# Mutations in a minibinder against a Hyphomicrobiales MaoC-like domain-containing protein

The target is a MaoC-like domain-containing protein from Hyphomicrobiales.

Target sequence: MSGAQTDLPVWVFDDFSPGQPLGNFAITLDDAHLDNWTAIYGERKSNESVPAGMLVAAMMEAYLNAAQPRPPGNIHASQKLVFGRSVKAGDKLEAQVSCLSKERRKERGWVTFGVVLSVEGQDVLNGEIRTIWAR

Starting binder sequence: EIVIEADFFGDLDAAGKALRLLKKGPKKPDEKAVEVKIKKKDSEDPLKVRIELKPKKKKKNRALIYLALFALISKILDAKQ

Co-folded model of the target and the binder:
């Protein structure tokens, strides 16, 4: 089999390096996304800014798009979130994903990822996602 | 600056399903499929909340865990702090 032709190797623990950039992604949260949020969760207290939970969802999407392809079985262990400026529908979000640290404990490969969401260079959300990497 | 720290063991495939629901919208109404337990590490610091999500049953629809997390985070931030 000519696996090297199209079979991209999955990211394994040893591929990560602390400080390594893992990708930049552009994300726009528009009125259609807000309508879907309202359909799921109901009316919001304020319609002036994007709900913080949508910002977390955008963070997760950027994280999941980085370091591809991935082995099955990765575990999302914990996260730390620091919110900054608010976001309005139509704002252009920029997501930067990086590896912040890694540590092998017993037989588990712990990898901490950072995601910075920004609008016009201003921090919207600084996320840390702590994971157990499958391979 | 608001800091939220949550410990939970989530399935990344379930996170993808939750994101799809947010992008395309639901076909069914929301329901109480997830029991959210909040473990407060420091009651004097309401902006640092350890959240433990435990589904009522080991159901295959683990995307509800992430949907519940997104809602909880929004409610915490909507509260005046």
């Amino acid at each position: 089999m000519s696996g090297a032709q199209t079979d991209l190797p999955v990211w394994v623990f040893d591929d990560f390096s602390p400080g390594q950039p893992l990708g930049n992604f552009a994300i726009t949260l528009d009125d259609a996304h807000l309508d879907n949020w309202t359909a799921i969760y109901g009316e919001r207290k304020s319609n002036e800014s994007v709900p913080a939970g949508m910002l977390v969802a955008a963070m997760m999407e950027a994280y999941l798009n980085a370091a591809q392809p991935r082995p099955p079985g990765n575990i999302h262990a914990s996260q730390k979130l620091v919110f900054g400026r608010s976001v309005k529908a139509g704002d252009k979000l920029e997501a930067q994903v990086s590896c912040l640290s890694k540590e092998r404990r017993k037989e588990r490969g712990w990898v901490t990822f950072g995601v910075v969401l920004s609008v016009e260079g201003q921090d919207v959300l600084n996320g840390e996602i702590r994971t157990i990497w499958a391979r | 600056e608001i800091v939220i720290e949550a410990d939970f063991f989530g399935d990344l495939d379930a996170a993808g399903k939750a994101l799809r629901l947010l992008k395309k919208g639901p076909k069914k109404p929301d329901e109480k499929a997830v029991e959210v337990k909040i473990k407060k590490k420091d009651s004097e610091d309401p902006l640092k909340v350890r959240i433990e999500l435990k589904p009522k049953k080991k159901k295959k629809n683990r995307a509800l865990i992430y949907l519940a997390l997104f809602a909880l985070i929004s409610k915490i931030l909507d509260a005046k702090q």

All structures here are computed, and the effects on binding are estimates that no experiment has tested.

## E to N at position 5 and G to N at position 10

The first candidate places asparagine in two binder strands, where E5 grazes target Q79 and K80 and G10 forms a backbone hydrogen bond with target H76. For this variant, binding probably persists unchanged, and the starting design remains the incumbent, the best so far. N10 bonds to the backbone of target G73 instead, while the first strand shifts its pairing along the target by two residues. The new bonds may simply offset those lost.

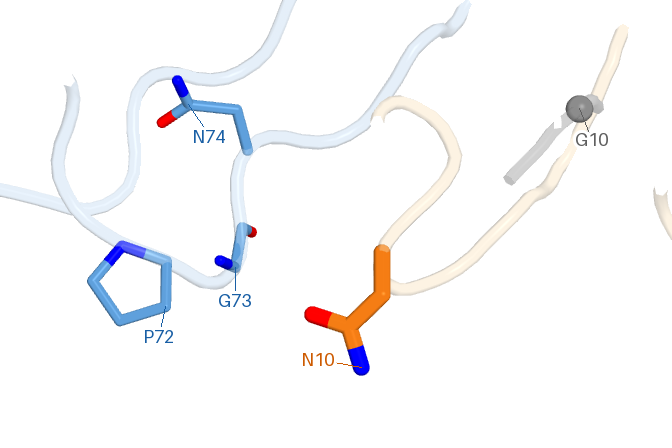
G to N at position 10 near target P72, G73 and N74, with the old binder overlaid on the new pose, the old residue gray, the new one orange and the target blue. Dashes in these pictures mark polar contacts in a single prediction; only those that persist from model to model count as bonds in the text.

## K to H at position 23 and F to N at position 70

Binder K23, in the first helix, forms a salt bridge with target E61 and a backbone hydrogen bond to N36. F70, in the third helix, rests against target W37, G53, V56 and A57. Against the incumbent, the variant loses heavily on predicted affinity. No reliable bound structure emerges, so any explanation is tentative: histidine is mostly uncharged and asparagine suits a hydrophobic patch poorly.

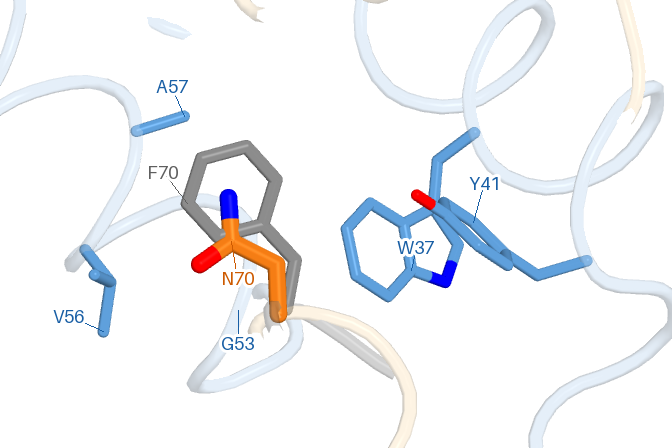
F to N at position 70, with target W37, Y41, G53, V56 and A57.

## K to E at position 23, A to L at position 71 and D to N at position 78

Here the binder's K23, partner of target E61, changes along with two third-helix residues: A71, which lies against target Y41, and D78, which brushes K45. This form is predicted to perform far worse than the incumbent, and its placement on the target is uncertain. Repulsion between E23 and target E61 is plausible, although the bulkier L71 could also interfere.

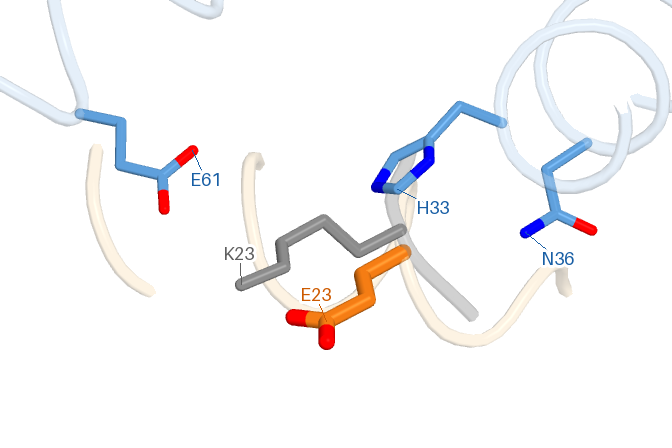
K to E at position 23, with target H33, N36 and E61.

## A to K at position 6

Binder A6, in the first strand, pairs through its backbone with target Q79. With lysine there, the interface is expected to become neither stronger nor weaker, so the incumbent stays. K6 keeps the same bond, which probably explains the tolerance, since strand pairing uses main-chain atoms.

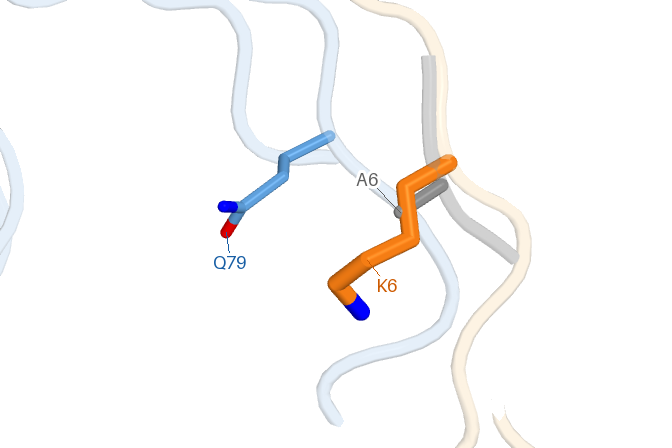
A to K at position 6, with target Q79.

## I to W at position 2 and D to E at position 7

In the same binder strand, I2 pairs with the backbone of target F83, and D7 only skims A77 and S78. With tryptophan and glutamate installed, the candidate is predicted to be an equivalent binder and is not adopted. Both residues repeat their predecessors' contacts, and the large ring apparently finds no target surface to cover.

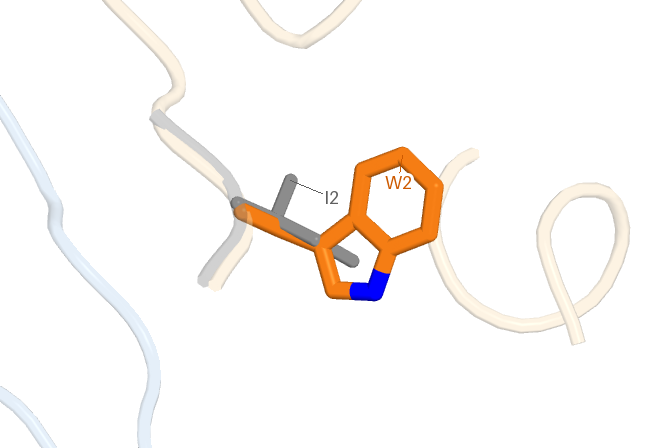
I to W at position 2, with no target residue near enough to be drawn.

## L to V at position 77

Binder L77, near the end of the third helix, sits against target A52 and F83. Introducing valine greatly raises the predicted affinity, and this candidate becomes the incumbent. V77 touches the same residues, while binder D78 gains a hydrogen bond to the backbone of target A52 and binder V3 meets target V82. The shorter side chain may let the helix settle more snugly while remaining hydrophobic.

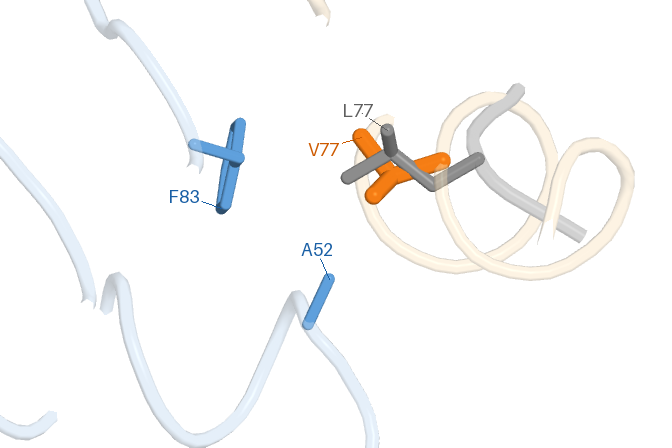
L to V at position 77, with target A52 and F83.

## I to S at position 4, A to E at position 71 and D to Q at position 78

Binder I4 pairs with the backbone of target L81, A71 contacts target Y41, and D78 holds its new bond to target A52. For the triple variant, binding probably deteriorates, and it is set aside. E71 still meets Y41, but S4 and Q78 lose their hydrogen bonds and only graze target Q79 and K45, respectively. Serine favors strands less than isoleucine does and may loosen the pairing, though the mutations cannot be judged separately.

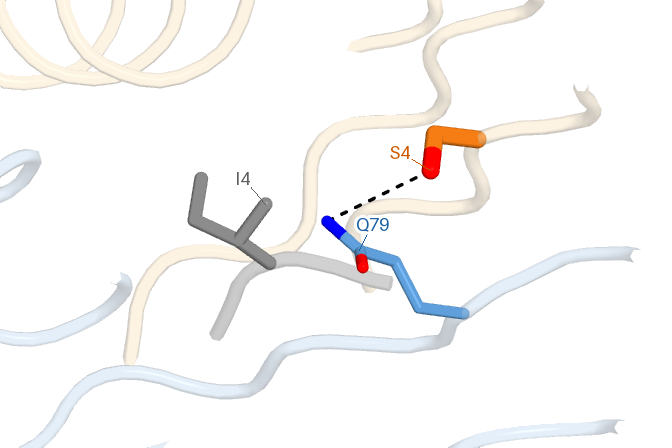
I to S at position 4 near target Q79, with the old binder overlaid on the new pose.

## G to L at position 10, F to L at position 70 and S to D at position 74

Binder G10 pairs with target H76, and F70 covers the patch around target W37 and V56. S74, a helical turn further on, touches target W37 and bonds to the backbone of A52 and G53. Against the incumbent, this variant loses on predicted affinity.

L10 keeps its pairing, L70 retains only W37 and V56, and D74 adds contact with target P51 and a salt bridge with R44. Binder Y66 and D78 lose their hydrogen bonds to the target. Those losses may outweigh the new bridge, or leucine may strain a backbone suited to glycine.

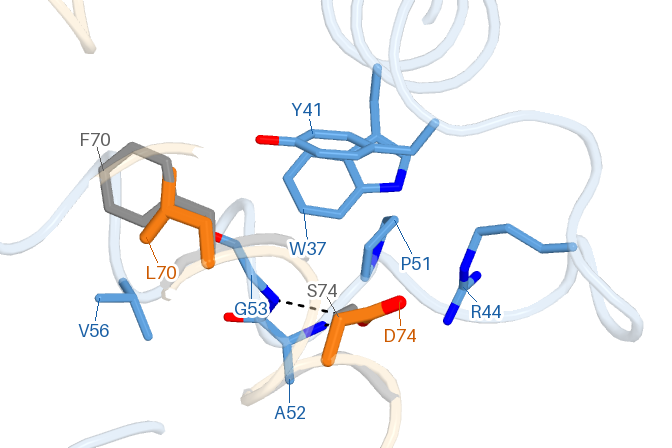
F to L at position 70 and S to D at position 74, with target W37, Y41, R44, P51, A52, G53 and V56.

## L to Y at position 12, F to R at position 70 and Q to I at position 81

Binder L12, in the first helix, nestles against target Y63, N74, I75 and H76. F70 occupies the hydrophobic patch, and the terminal Q81 has no lasting contact. This form is predicted to perform far worse than the incumbent. Y12 hardly reaches N74, R70 keeps only target W37 and A57, and I81 remains free. Tyrosine may be too bulky for its site, and a charge at position 70 is probably costly to bury.

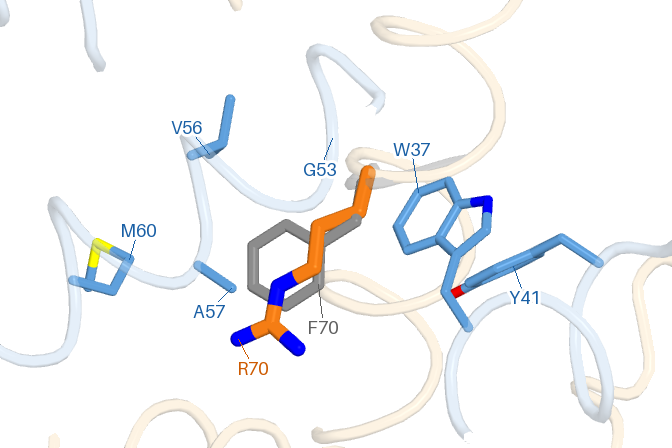
F to R at position 70, with target W37, Y41, G53, V56, A57 and M60.

## L to E at position 12 and F to L at position 70

This candidate alters the same two interface residues, binder L12 beside target Y63 and N74, and F70 over target W37 and V56. Under these mutations the interface is expected to become stronger, and both pass into the new incumbent.

E12 forms a salt bridge with target R70 and hydrogen bonds with Y63 and N74, while lying against L64. Binder L70 touches only target V56. The polar network is the likelier source of the gain, as glutamate satisfies groups that leucine could merely cover, but neither mutation is tested alone.

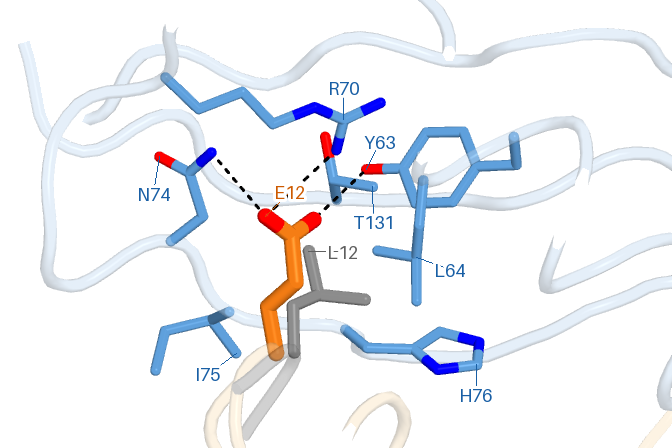
L to E at position 12, with target Y63, L64, R70, N74, I75, H76 and T131.

## D to E at position 11

Binder D11, in the second strand, makes only glancing contact with target N74 and I75. With glutamate installed, the candidate should prove an equivalent binder according to the prediction, and the incumbent stands. E11 is just as peripheral, so the extra length seems to offer nothing.

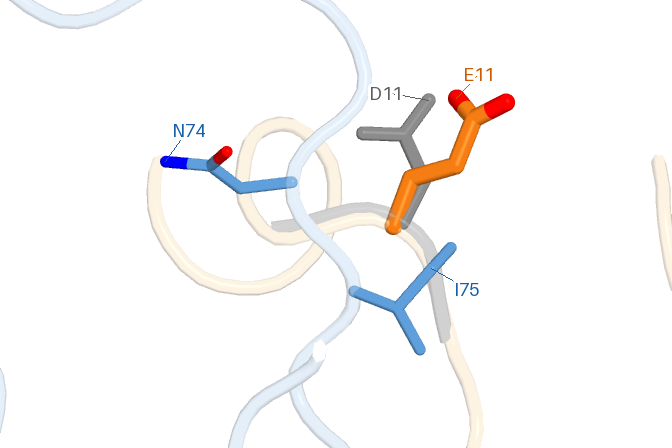
D to E at position 11, with target N74 and I75.

## P to K at position 26, K to T at position 58 and S to D at position 74

Binder P26, in a loop, skims target A39 and I40, and K58, in the second helix, has no stable contact. S74 bonds to the backbone of target A52 and G53. Introducing the three mutations raises the predicted affinity, and all are carried forward.

K26 and T58 contribute little or no contact. D74 keeps the serine's bonds, touches target W37 and P51, and forms a salt bridge with R44. Binder D78 trades its bond to A52 for a bridge to the same arginine. This charge pairing plausibly drives the gain, although D74 also appeared in an earlier losing candidate, so its companions evidently matter.

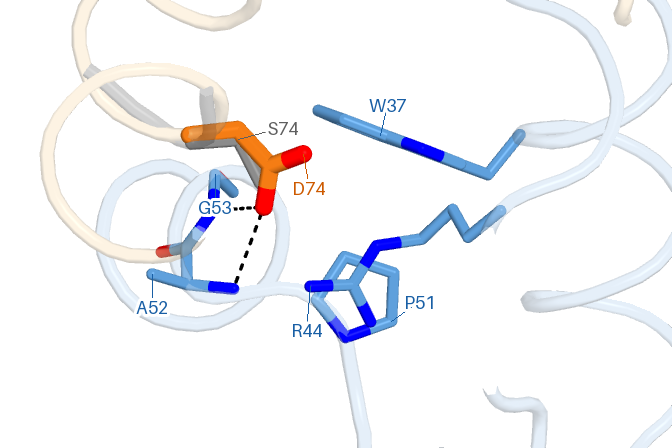
S to D at position 74, with target W37, R44, P51, A52 and G53.

## E to L at position 12 and G to K at position 25

Binder E12 bonds with target Y63, R70 and N74, whereas the loop residue G25 just brushes N36, A39 and I40. For this variant, binding probably deteriorates, and the incumbent is kept. K25 leans on target N36 and A39. L12 fills the glutamate's site and keeps the backbone bond with N74, but the side-chain hydrogen bonds and salt bridge vanish. Their loss is a likely cause, though replacing a loop glycine could also carry a cost.

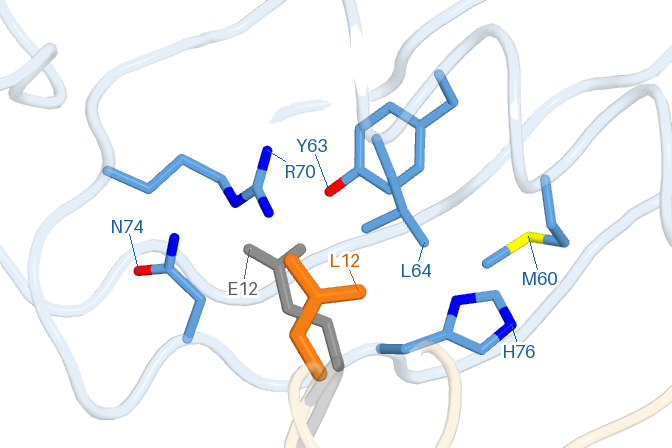
E to L at position 12, with target M60, Y63, L64, R70, N74 and H76.

## K to R at position 23 and D to E at position 78

Both mutations preserve the charge of a bridging residue, binder K23 facing target E61 and D78 facing target R44. Against the incumbent, the variant ties on predicted affinity and is not retained. R23 reproduces the lysine's interactions, whereas E78 loses its bridge. The tie suggests that either basic residue serves at position 23 and that the bridge from position 78 is dispensable.

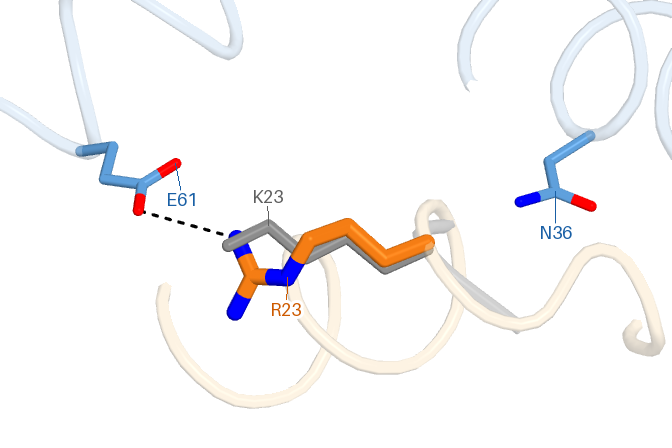
K to R at position 23, with target N36 and E61.

## I to L at position 2, F to Y at position 9 and L to V at position 22

Binder I2 pairs with target F83, F9 pairs with H76 and A77, and L22, in the first helix, touches W37. This form is predicted to perform on a par with the incumbent, which remains in place. Y9 and V22 preserve their contacts, while L2 loses its backbone bond. The tip of the first strand therefore seems to matter little.

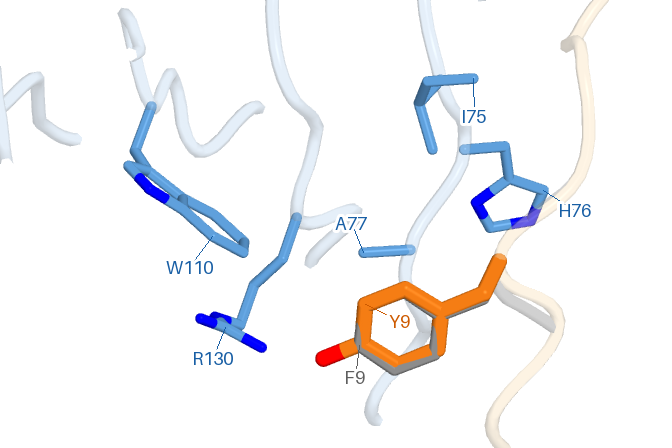
F to Y at position 9, with target I75, H76, A77, W110 and R130.

## E to R at position 12, A to L at position 15 and L to A at position 70

Binder E12 bridges to target R70, nearby A15 touches target M60, and binder L70 rests on W37 and V56. Under these mutations the interface is expected to become much weaker, and the candidate is dropped.

R12 retains only target L64, and A70 only W37. L15 extends to target Y63 and L64, but binder F9 loses its strand pairing. Repulsion from target R70, crowding by L15 and a gap left at binder position 70 could each contribute.

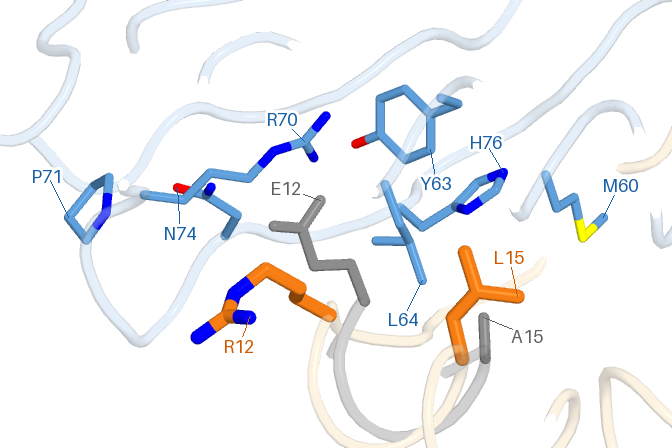
E to R at position 12 and A to L at position 15, with target M60, Y63, L64, R70, P71, N74 and H76.

## L to F at position 19 and I to H at position 73

In the binder's first helix, L19 lies across target A57, M60 and E61, and in the third, I73 meets L81 and F83. With both aromatic residues installed, the candidate is predicted to be a far inferior binder. F19 keeps only E61. H73 exchanges its partners for target V56 and a hydrogen bond to Q79, and binder A15 loses target M60. The rings probably fit these surfaces less well than the aliphatic side chains of the incumbent.

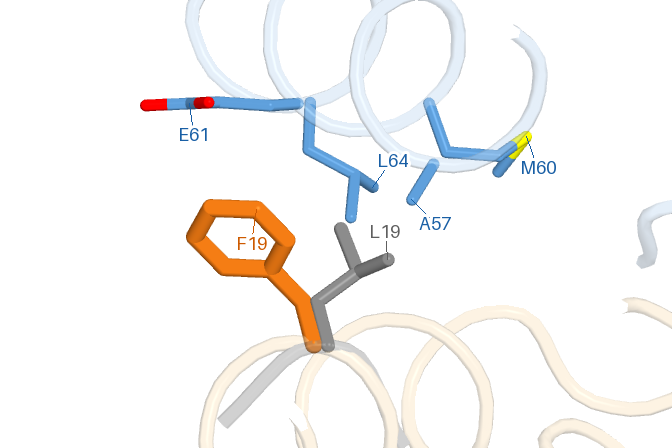
L to F at position 19, with target A57, M60, E61 and L64.

## E to L at position 12 and L to F at position 70

These mutations restore the starting residues in place of binder E12, bonded to target Y63, R70 and N74, and binder L70, which contacts W37 and V56. Introducing them lowers the predicted affinity, so the incumbent holds. F70 additionally covers target A57 and M60, but L12 lacks the glutamate's side-chain bonds, and binder F9 loses its pairing with H76 and A77. The broader hydrophobic contact apparently fails to compensate.

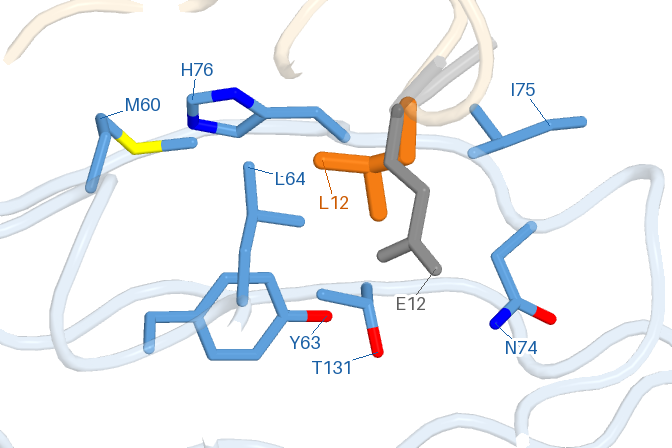
E to L at position 12, with target M60, Y63, L64, N74, I75, H76 and T131.

## G to E at position 16

Binder G16, in the first helix, scarcely contacts target L64. For the glutamate variant, binding probably persists unchanged, and the mutation is not kept. E16 rests against L64 but finds no charged partner, so the added contact may be too modest to matter.

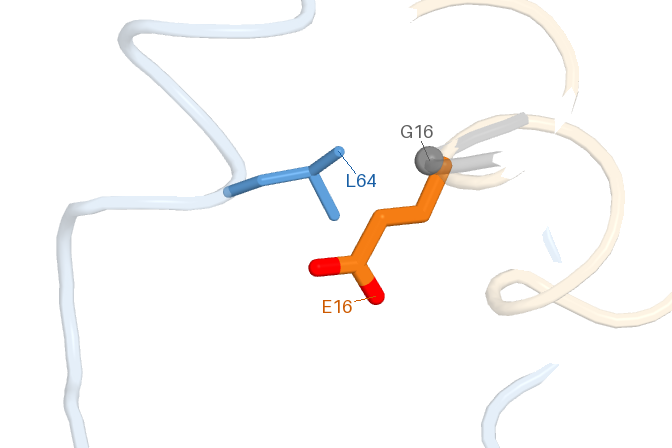
G to E at position 16, with target L64.

## The resulting design and the target's preferences

The best design overall carries L to E at position 12, P to K at position 26, K to T at position 58, F to L at position 70, S to D at position 74 and L to V at position 77. Its interface is modeled with confidence, and it is predicted to bind far better than the starting design.

Final binder sequence: EIVIEADFFGDEDAAGKALRLLKKGKKKPDEKAVEVKIKKKDSEDPLKVRIELKPKKTKKNRALIYLALLALIDKIVDAKQ

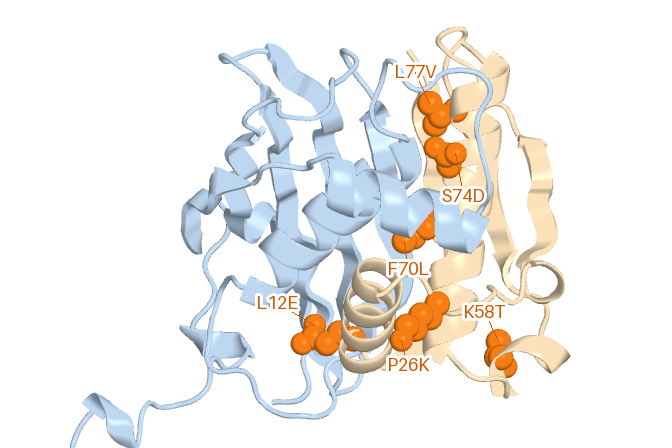
The final complex, with the target in pale blue, the binder in pale orange and side chains that differ from the start as orange spheres.

The predictions favor a binder that pairs its backbone with the target strand running from H76 to F83. Side chains at binder positions 2, 6, 7, 9 and 11 tolerate the changes tried, whereas serine at position 4 accompanies a loss of pairing.

On the helices, the predictions favor aliphatic residues of moderate size: leucine at position 19 against target A57 and M60, leucine at position 70 against W37 and V56, and isoleucine at position 73 against L81 and F83. Valine at position 77, against A52 and F83, is the only gain traced to a single mutation. Around these, complementary charges are favored, with glutamate at position 12 for target R70, lysine or arginine at position 23 for E61, and aspartate at position 74 for R44.

The changes to avoid are inferred from combined mutations and are therefore less certain. They are arginine, tyrosine or a return to leucine at position 12, loss of the positive charge at position 23, polar or very small residues at position 70, and bulkier or aromatic side chains at positions 15, 19 and 73.